Mutating a nanobody against a Reyranella sigma factor

The target is a sigma factor from Reyranella, possibly just one domain of it: MTISSIALPAAPTPALCRQWYERHDISAAVGLARRHRQLVVDIAASYAANGRPCSDLIAEGQVGLMRAICRFDPDGGFCFEVCAALHVHAAIFDRVRGRAG

The starting binder is a nanobody, numbered sequentially along its chain: EVQLVESGGGLVQPGGSLRLSCAASGVTSSTNVMGWFRQAPGKGREFVATHISLGSFRRTNYADSVKGRFTISRDNAGNSVYLQMNSLRAEDTAVYYCLFILEGRSLDLEENSYWGQGTQVTVSS

Here is the predicted structure of the unmutated complex.
């Protein structure tokens, strides 16, 4: 018996953000993190000399993504990807530069 | 300081097209976000489209209400952002604001955001 797994699309990002923000629905937060995993890889790759980021940069970016999920206000007017990209980039940038000094 | 100059608004019939432009000056970094928000009378500010440029990372994002009809683009120098608006509807009537977010030390988006003065788009028969 074969059941199509693509018959119903996943909830759109604004809906997941609202579900997390209002209800702290863990499955929405997990969905946001999974959906934006490639965003983390892509930003980390922009800092690798050969375009292949090491696991440490990806791990830092994932921390940044989780901060964005926890801090994002869906009523603040910005789309989630802007918030996510800025947080991920800041986390990776701080790792690449080390501490300021 | 970053300064934004918007143009291209106007009156258009339903189904018509407009192209909004926003030129940024005072920008010294290629790491930024540019985009468009809009505000209809009596409503809050609504996200329309963004172009993200962080390091070599590039992405565009659109509100669901404009996908397939609006296209954000950037000139080769990266100092101007455009919004091509096709298949316009009465619901698109609003003041359109250009947005620029300079990446800074703070992650407070309002502290790092610069806004244009707005350009009116009116879609009416």
């Amino acid at each position: 018996m074969t059941i199509s797994s693509i018959a119903l699309p996943a909830a759109p990002t604004p809906a997941l953000c609202r579900q997390w923000y209002e209800r702290h629905d863990i499955s929405a937060a997990v969905g946001l993190a999974r959906r934006h995993r490639q965003l983390v890889v892509d930003i980390a790759a922009s800092y690798a000399a050969n375009g292949r980021p090491c696991s440490d940069l990806i791990a830092e970016g994932q921390v940044g993504l989780m901060r964005a999920i926890c801090r994002f206000d869906p009523d603040g007017g910005f789309c989630f990807e802007v918030c996510a990209a800025l947080h991920v980039h800041a986390a990776i940038f701080d790792r690449v530069r080390g501490r300021a000094g | 300081e970053v300064q934004l100059v918007e143009s291209g608004g106007g009156l258009v019939q339903p189904g018509g097209s407009l192209r909004l432009s926003c030129a940024a000056s005072g920008v010294t970094s290629s790491t930024n976000v540019m985009g468009w928000f809009r505000q209809a009378p009596g409503k809050g500010r609504e996200f329309v489209a963004t172009h993200i440029s962080l390091g070599s990372f590039r992405r565009t994002n659109y509100a669901d209400s404009v996908k397939g009809r609006f296209t954000i683009s950037r000139d080769n120098a990266g100092n101007s952002v455009y919004l091509q608006m096709n298949s316009l509807r009465a619901e698109d009537t609003a003041v359109y604001y250009c947005l620029f977010i300079l990446e800074g030390r703070s992650l407070d988006l309002e502290e790092n955001s610069y806004w244009g003065q707005g350009t009116q788009v009116t879609v009416s028969s």

All structures and effects described here are predictions from a structural model, and none has been verified by measurement.

Tell me whether p.Thr31Ile with p.Leu54Ile affects binding, given that the binder's Thr31 in CDR1 only grazes target His89, while its Leu54 in CDR2 rests on target Ala85, Leu86 and His89. It doesn't appear to: predicted binding is about the same. Ile31 makes no lasting contact, and Ile54 keeps Ala85 and His89. Target Leu86 is picked up by binder Asn32, while binder Leu107 leaves target His87. Leucine and isoleucine are probably similar enough to do much the same job here. The starting design is kept.

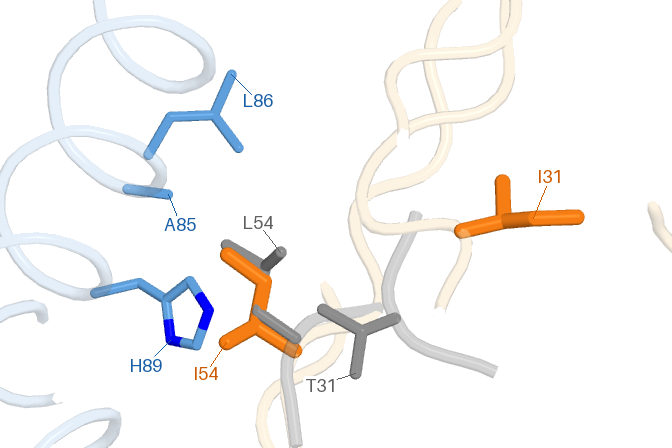
Binder mutations p.Leu54Ile and p.Thr31Ile with target Ala85, Leu86 and His89, showing old side chains in gray, new ones in orange and target residues in blue. Only one of the repeated predictions is pictured each time, with dashes for its possible hydrogen bonds; the text follows the consensus of the predictions, so the two can differ.

Is p.Ser56Pro likely to be harmful to binding, when this CDR2 serine only brushes target Ser46? No, it is predicted to be neutral. Pro56 lies against target Ser46 and Tyr47, and binder Ser113 meets target Phe78, but binder Glu103 loses its packing against target His89. The gains and the loss may cancel, and the mutation is not carried forward.

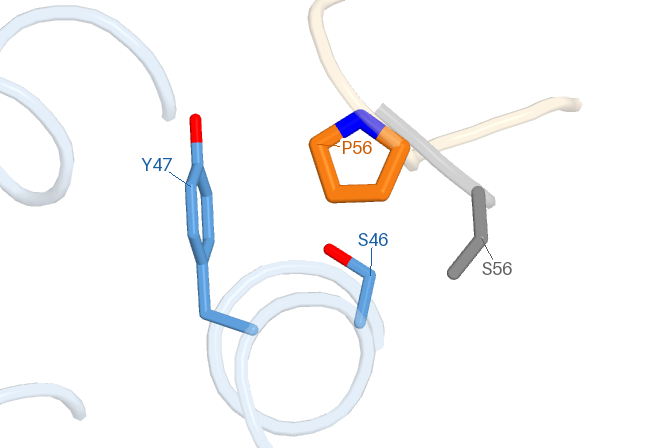
Binder mutation p.Ser56Pro with target Ser46 and Tyr47.

Does p.Phe57Met hurt binding, when the CDR2 ring it replaces sits against target Leu39, Asp42 and Ile43? Yes, it hurts predicted binding. The mutant cannot be placed reliably on the target, so its contacts are unknown. Methionine is also hydrophobic, but its flexible chain may cover this helix surface less well than a broad, rigid ring. Phe57 stays.

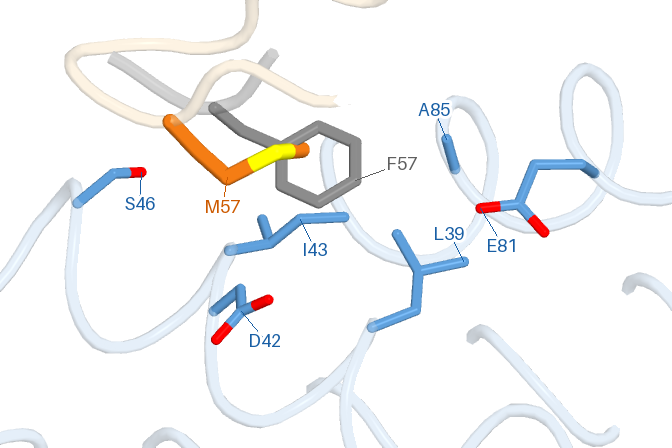
Binder mutation p.Phe57Met with target residues including Leu39, Asp42 and Ile43.

Tell me whether p.Leu54Ile, p.Gly55His and p.Ser113Thr together affect binding. Binder Leu54 contacts target Ala85, Leu86 and His89, while binder Gly55 and CDR3's Ser113 only skim target His89 and Phe78, respectively. They seem to: predicted binding improves, making this mutant the best design so far.

His55 now lies against target Ser46 and Tyr47, whereas Thr113 still hardly reaches Phe78. Ile54 again yields Leu86 to binder Asn32, and binder Leu109 comes off Phe78. A ring where glycine had no side chain is a plausible source of the gain, though this mutant cannot separate the three mutations.

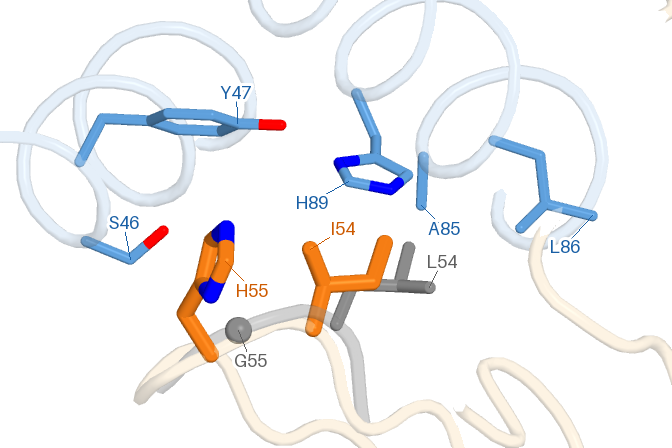
Binder mutations p.Leu54Ile and p.Gly55His with target Ser46, Tyr47, Ala85, Leu86 and His89.

Is p.Asn32Leu likely to be harmful, now that this CDR1 asparagine leans on target Leu86? No, the prediction is about level with the best design so far. Leu32 reaches both Leu86 and His89 of the target, and binder Arg59 settles against target Glu81, but binder Val33 loses target Val82. The contacts may be redistributed without net benefit, and the mutant is set aside.

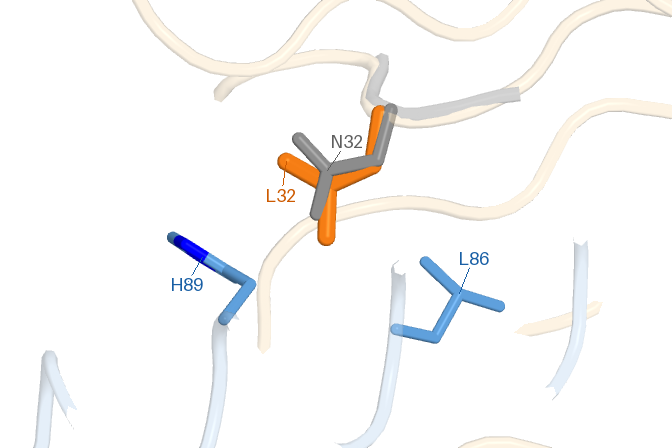
Binder mutation p.Asn32Leu with target Leu86 and His89.

Does p.His55Pro hurt binding, given that this CDR2 histidine rests on target Ser46 and Tyr47? Yes, modelled binding suffers. Pro55 touches target His89 instead. Binder Asn32 loses target Leu86, and binder Val33 and Thr50 lose target Val82; new contacts with target Gly77, Phe78 and Leu86 apparently fail to compensate. Proline probably lacks histidine's reach and may also distort the loop. His55 stays.

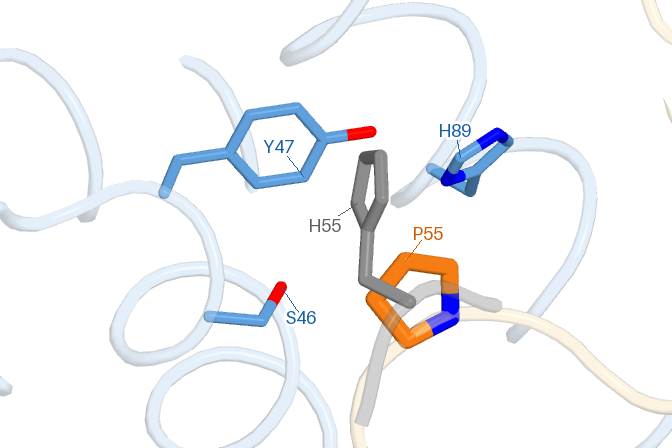
Binder mutation p.His55Pro with target Ser46, Tyr47 and His89.

Tell me whether p.Thr50Asn with p.Ile101Met affects binding, where CDR2's Thr50 contacts target Val82 and CDR3's Ile101 contacts target Phe78 and Leu86. It seems to: predicted binding weakens, and neither is kept. Asn50 only grazes target Cys79 and Val82, while Met101 keeps the old contacts and adds Val82. Elsewhere, binder Val33 loses target Leu86, binder Ile52 loses target Ala85, and the salt bridge from binder Arg59 to target Glu81 breaks. The compact, branched originals may seat the binder better, but either mutation could be responsible.

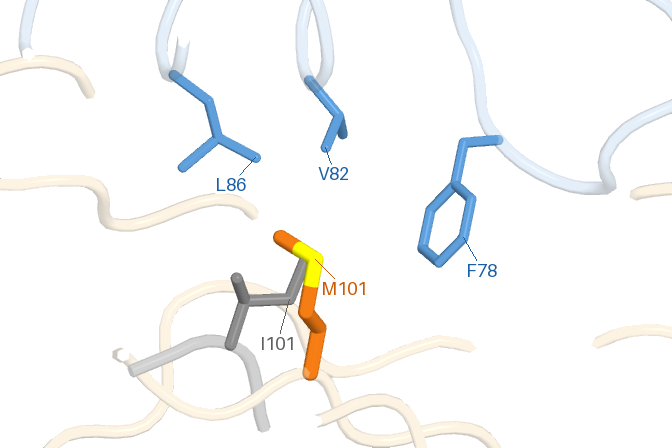
Binder mutation p.Ile101Met with target Phe78, Val82 and Leu86.

Is p.Thr50Phe with p.Ser56Tyr likely to be harmful, when binder Thr50 sits on target Val82 and binder Ser56 scarcely meets target Ser46? Yes, the pair is predicted to be harmful and is dropped. Phe50 contacts target Cys79 and Val82, Tyr56 lies against Ser46, and binder Leu109 regains target Phe78. These added contacts do not explain the decline, and they show that touching more of the target need not improve a design.

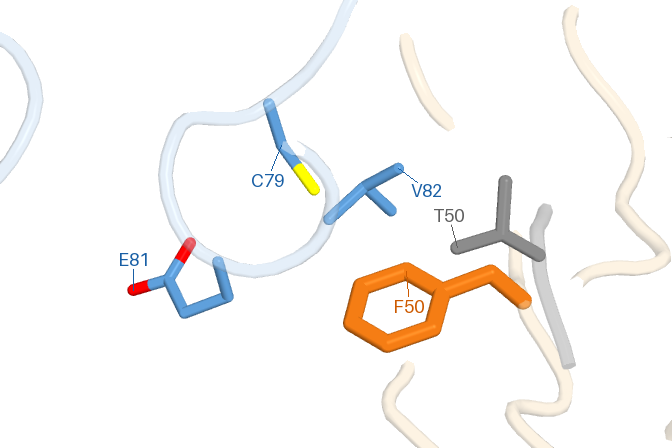
Binder mutation p.Thr50Phe with target Cys79, Glu81 and Val82.

Does p.Ile54Thr with p.Phe57His hurt binding, when binder Ile54 covers target Ala85 and His89, and binder Phe57 covers target Leu39, Asp42 and Ile43? Yes, it hurts predicted binding badly. No dependable bound arrangement emerges. Both mutations make hydrophobic CDR2 side chains more polar, which probably suits the target's aliphatic surface poorly. Neither is kept.

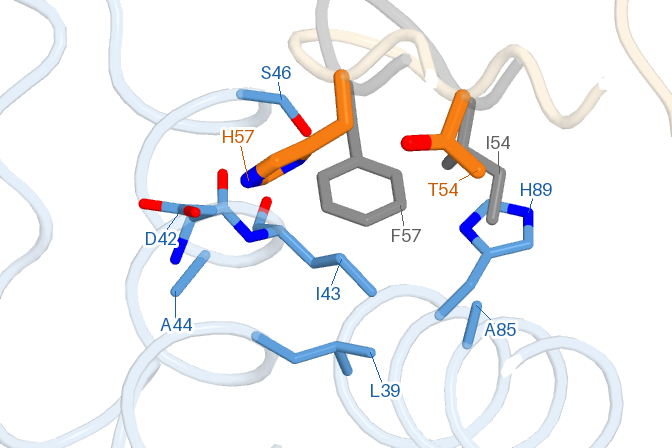
Binder mutations p.Phe57His and p.Ile54Thr, overlaid on the earlier design's pose, with target residues including Leu39, Asp42, Ile43, Ala85 and His89.

Tell me whether p.Ile54Tyr, p.His55Thr and p.Arg59Tyr together affect binding. In CDR2, Ile54 touches target Ala85 and His89, His55 touches target Ser46 and Tyr47, and Arg59 forms salt bridges with target Asp42 and Glu81. They seem to: computed binding weakens sharply, and the mutant is discarded. Its position on the target is too uncertain to read contacts. Tyrosine cannot replace arginine's positive charge between two acids, though crowding at position 54 or losing the ring at 55 could matter as much.

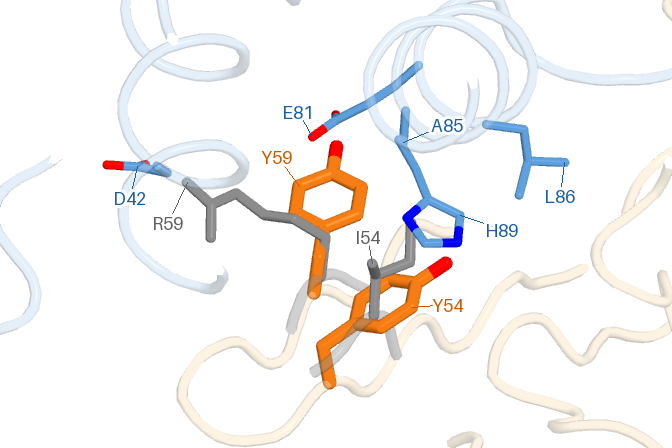
Binder mutations p.Ile54Tyr and p.Arg59Tyr, overlaid on the earlier design's pose, with target Asp42, Glu81, Ala85, Leu86 and His89.

Is the combination of p.Val33Ile, p.Phe57Gly and p.Glu103Asp likely to be harmful? CDR1's Val33 contacts target Val82 and Leu86, CDR2's Phe57 contacts target Leu39, Asp42 and Ile43, and CDR3's Glu103 lies against target His89 and hydrogen-bonds to it. Yes, it is predicted to be very harmful and is not kept. The model finds no convincing complex. Removing the Phe57 ring is a likely cause, since even methionine is unfavorable there, but the bulkier Ile33 and shorter Asp103 may contribute.

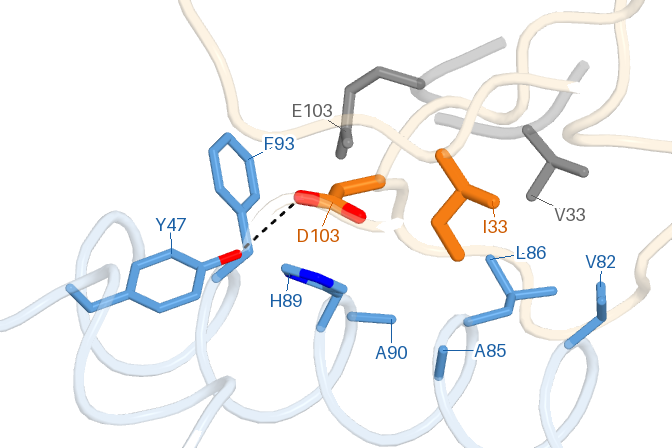
Binder mutations p.Val33Ile and p.Glu103Asp with target residues including Val82, Leu86 and His89.

Does p.Thr31Ile with p.Ser106Asp hurt binding, when neither Thr31 in CDR1 nor Ser106 in CDR3 is in stable contact with the target? No, it is predicted to help, and this mutant becomes the best design so far. Ile31 and Asp106 make no stable contact either, so the contacts do not explain the gain, and neither mutation can be credited alone.

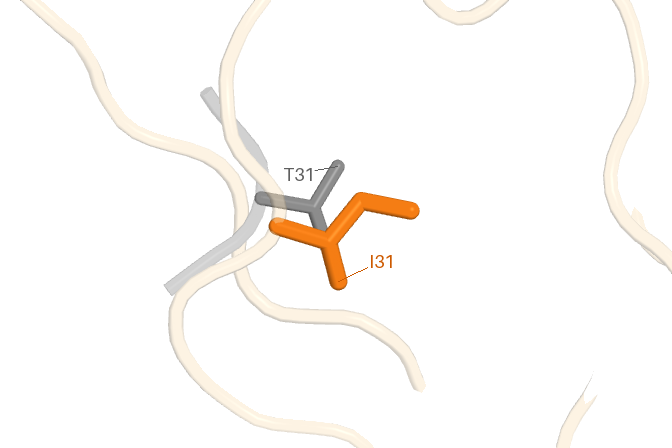
Binder mutation p.Thr31Ile, with no target residue near enough to draw.

Tell me whether p.Thr50Gly with p.Ile54Thr affects binding, where CDR2's Thr50 rests on target Val82 and its Ile54 on target Ala85 and His89. It seems to: predicted binding weakens greatly, and both are dropped. The mutant settles into no trustworthy position on the target, so its contacts cannot be read. Glycine offers Val82 no side chain, and threonine is smaller and more polar than isoleucine, so both may remove useful packing. Thr54 has now appeared in two much poorer mutants, though in neither on its own.

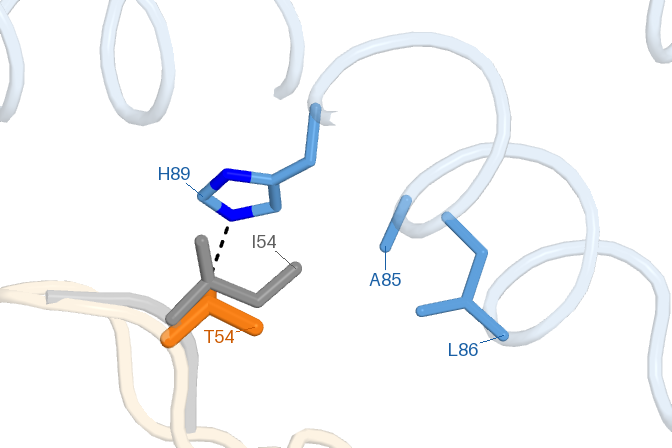
Binder mutation p.Ile54Thr with target Ala85, Leu86 and His89.

Is p.Asn32Leu likely to be harmful in the best design so far, where binder Asn32 still leans on target Leu86? No, it is predicted to be beneficial and is carried forward. Leu32 again spans target Leu86 and His89. This time binder Ile54 also gains a contact with target Ile43 and a backbone hydrogen bond to target Ser46, while binder Leu109 leaves Leu86.

Leucine is a natural partner for another leucine, but that cannot be the whole reason, because the same mutation is neutral without Ile31 and Asp106. Its benefit appears to depend on the surrounding sequence, perhaps through a better seating of CDR2.

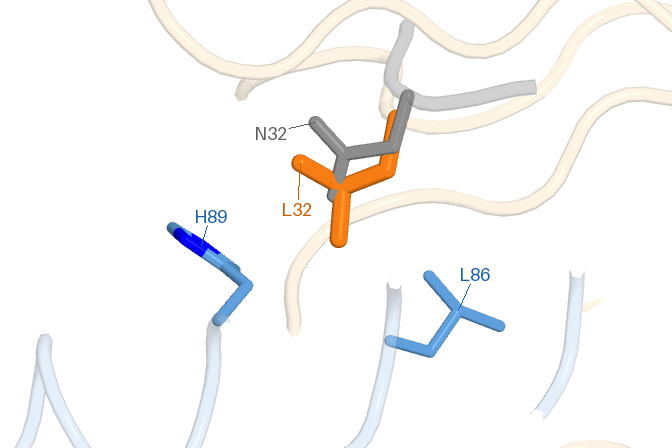
Binder mutation p.Asn32Leu beside target Leu86 and His89.

Does the combination of p.Leu32Ala, p.Ile54Leu and p.Ile101Ala hurt binding? Binder Leu32 contacts target Leu86 and His89, and binder Ile101 contacts target Phe78 and Leu86. Binder Ile54 meets target Ile43, Ala85 and His89, with a backbone hydrogen bond to Ser46. Yes, predicted binding falls steeply, and none of the three is kept.

Ala32 hardly reaches Leu86, Ala101 has no lasting contact, and Leu54 trades Ile43 and Ser46 for Leu86. New contacts from binder Ser56, Leu109 and Thr113 evidently do not make up the difference. The two alanines probably leave the target's Phe78 and Leu86 poorly covered, although the mutations are not tested separately.

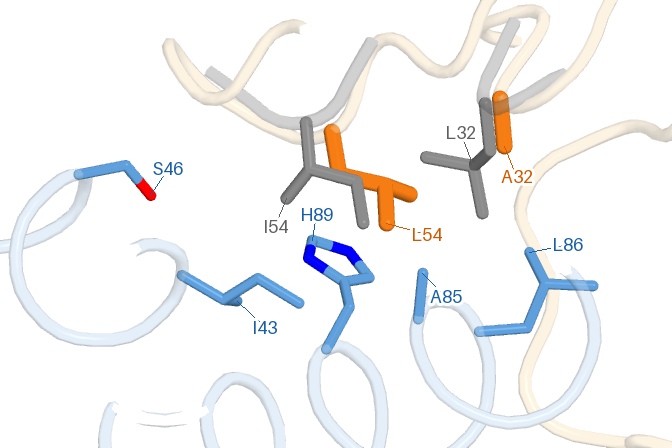
Binder mutations p.Ile54Leu and p.Leu32Ala with target Ile43, Ser46, Ala85, Leu86 and His89.

Tell me whether p.Phe57His by itself affects binding, with binder Phe57 still set against target Leu39, Asp42 and Ile43. It seems to: modelled binding weakens severely, and the mutant is rejected. His57 retains only Ile43. Binder Val33 gains target Val82, but binder Ile54 loses its hydrogen bond to target Ser46, and binder Glu103 loses its packing against target His89. Together with the methionine mutant, this suggests that the site needs a side chain that is both broad and nonpolar.

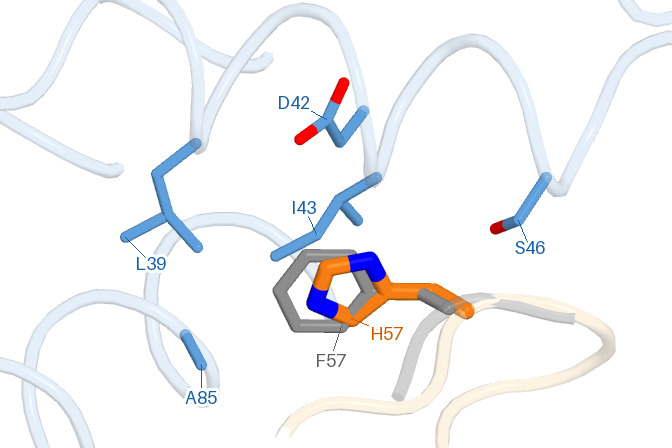
Binder mutation p.Phe57His with target Leu39, Asp42, Ile43, Ser46 and Ala85.

The best design overall carries p.Thr31Ile, p.Asn32Leu, p.Leu54Ile, p.Gly55His, p.Ser106Asp and p.Ser113Thr. It is predicted to bind far better than the starting design, with moderate confidence in the modelled interface. Its sequence is: EVQLVESGGGLVQPGGSLRLSCAASGVTSSILVMGWFRQAPGKGREFVATHISIHSFRRTNYADSVKGRFTISRDNAGNSVYLQMNSLRAEDTAVYYCLFILEGRDLDLEENTYWGQGTQVTVSS

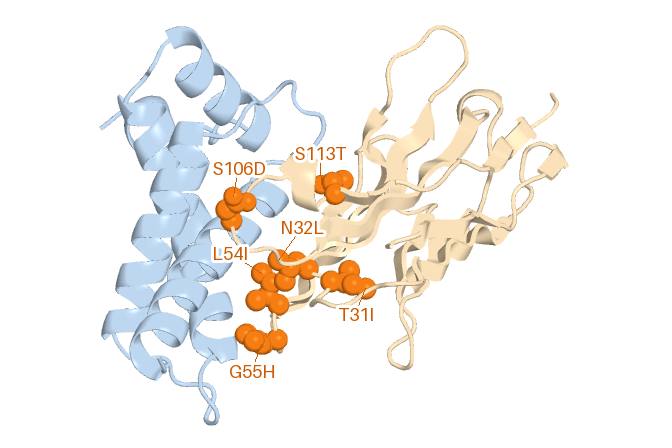
The whole final complex, with the target in pale blue, the binder in pale orange and the side chains that differ from the start as orange spheres.

Against this target, the predictions favor a CDR2 that spans two helices. The clearest preference is for phenylalanine at binder position 57, on target Leu39, Asp42 and Ile43. Histidine at 55 reaches target Ser46 and Tyr47, and aliphatic side chains at 52 and 54 cover the area around target Ala85. Hydrophobic cover continues with binder Leu32, Val33 and Ile101 on target Leu86, and binder Phe37, Leu99 and Ile101 on target Phe78. The advantage of Leu32 appears only once Ile31 and Asp106 are present. Polar partners complete the modelled interface: binder Arg59, Asn61 and Glu103 pair with target Asp42, Glu81 and His89, respectively, though none is mutated alone.

The predictions argue against methionine or histidine at binder position 57 and proline at 55. With less certainty, because the evidence comes from combined mutations, they also favor keeping the compact Thr50 on target Val82, retaining the charge at 59, and avoiding threonine or tyrosine at 54, glycine at 50 or 57, and alanine at 32 and 101.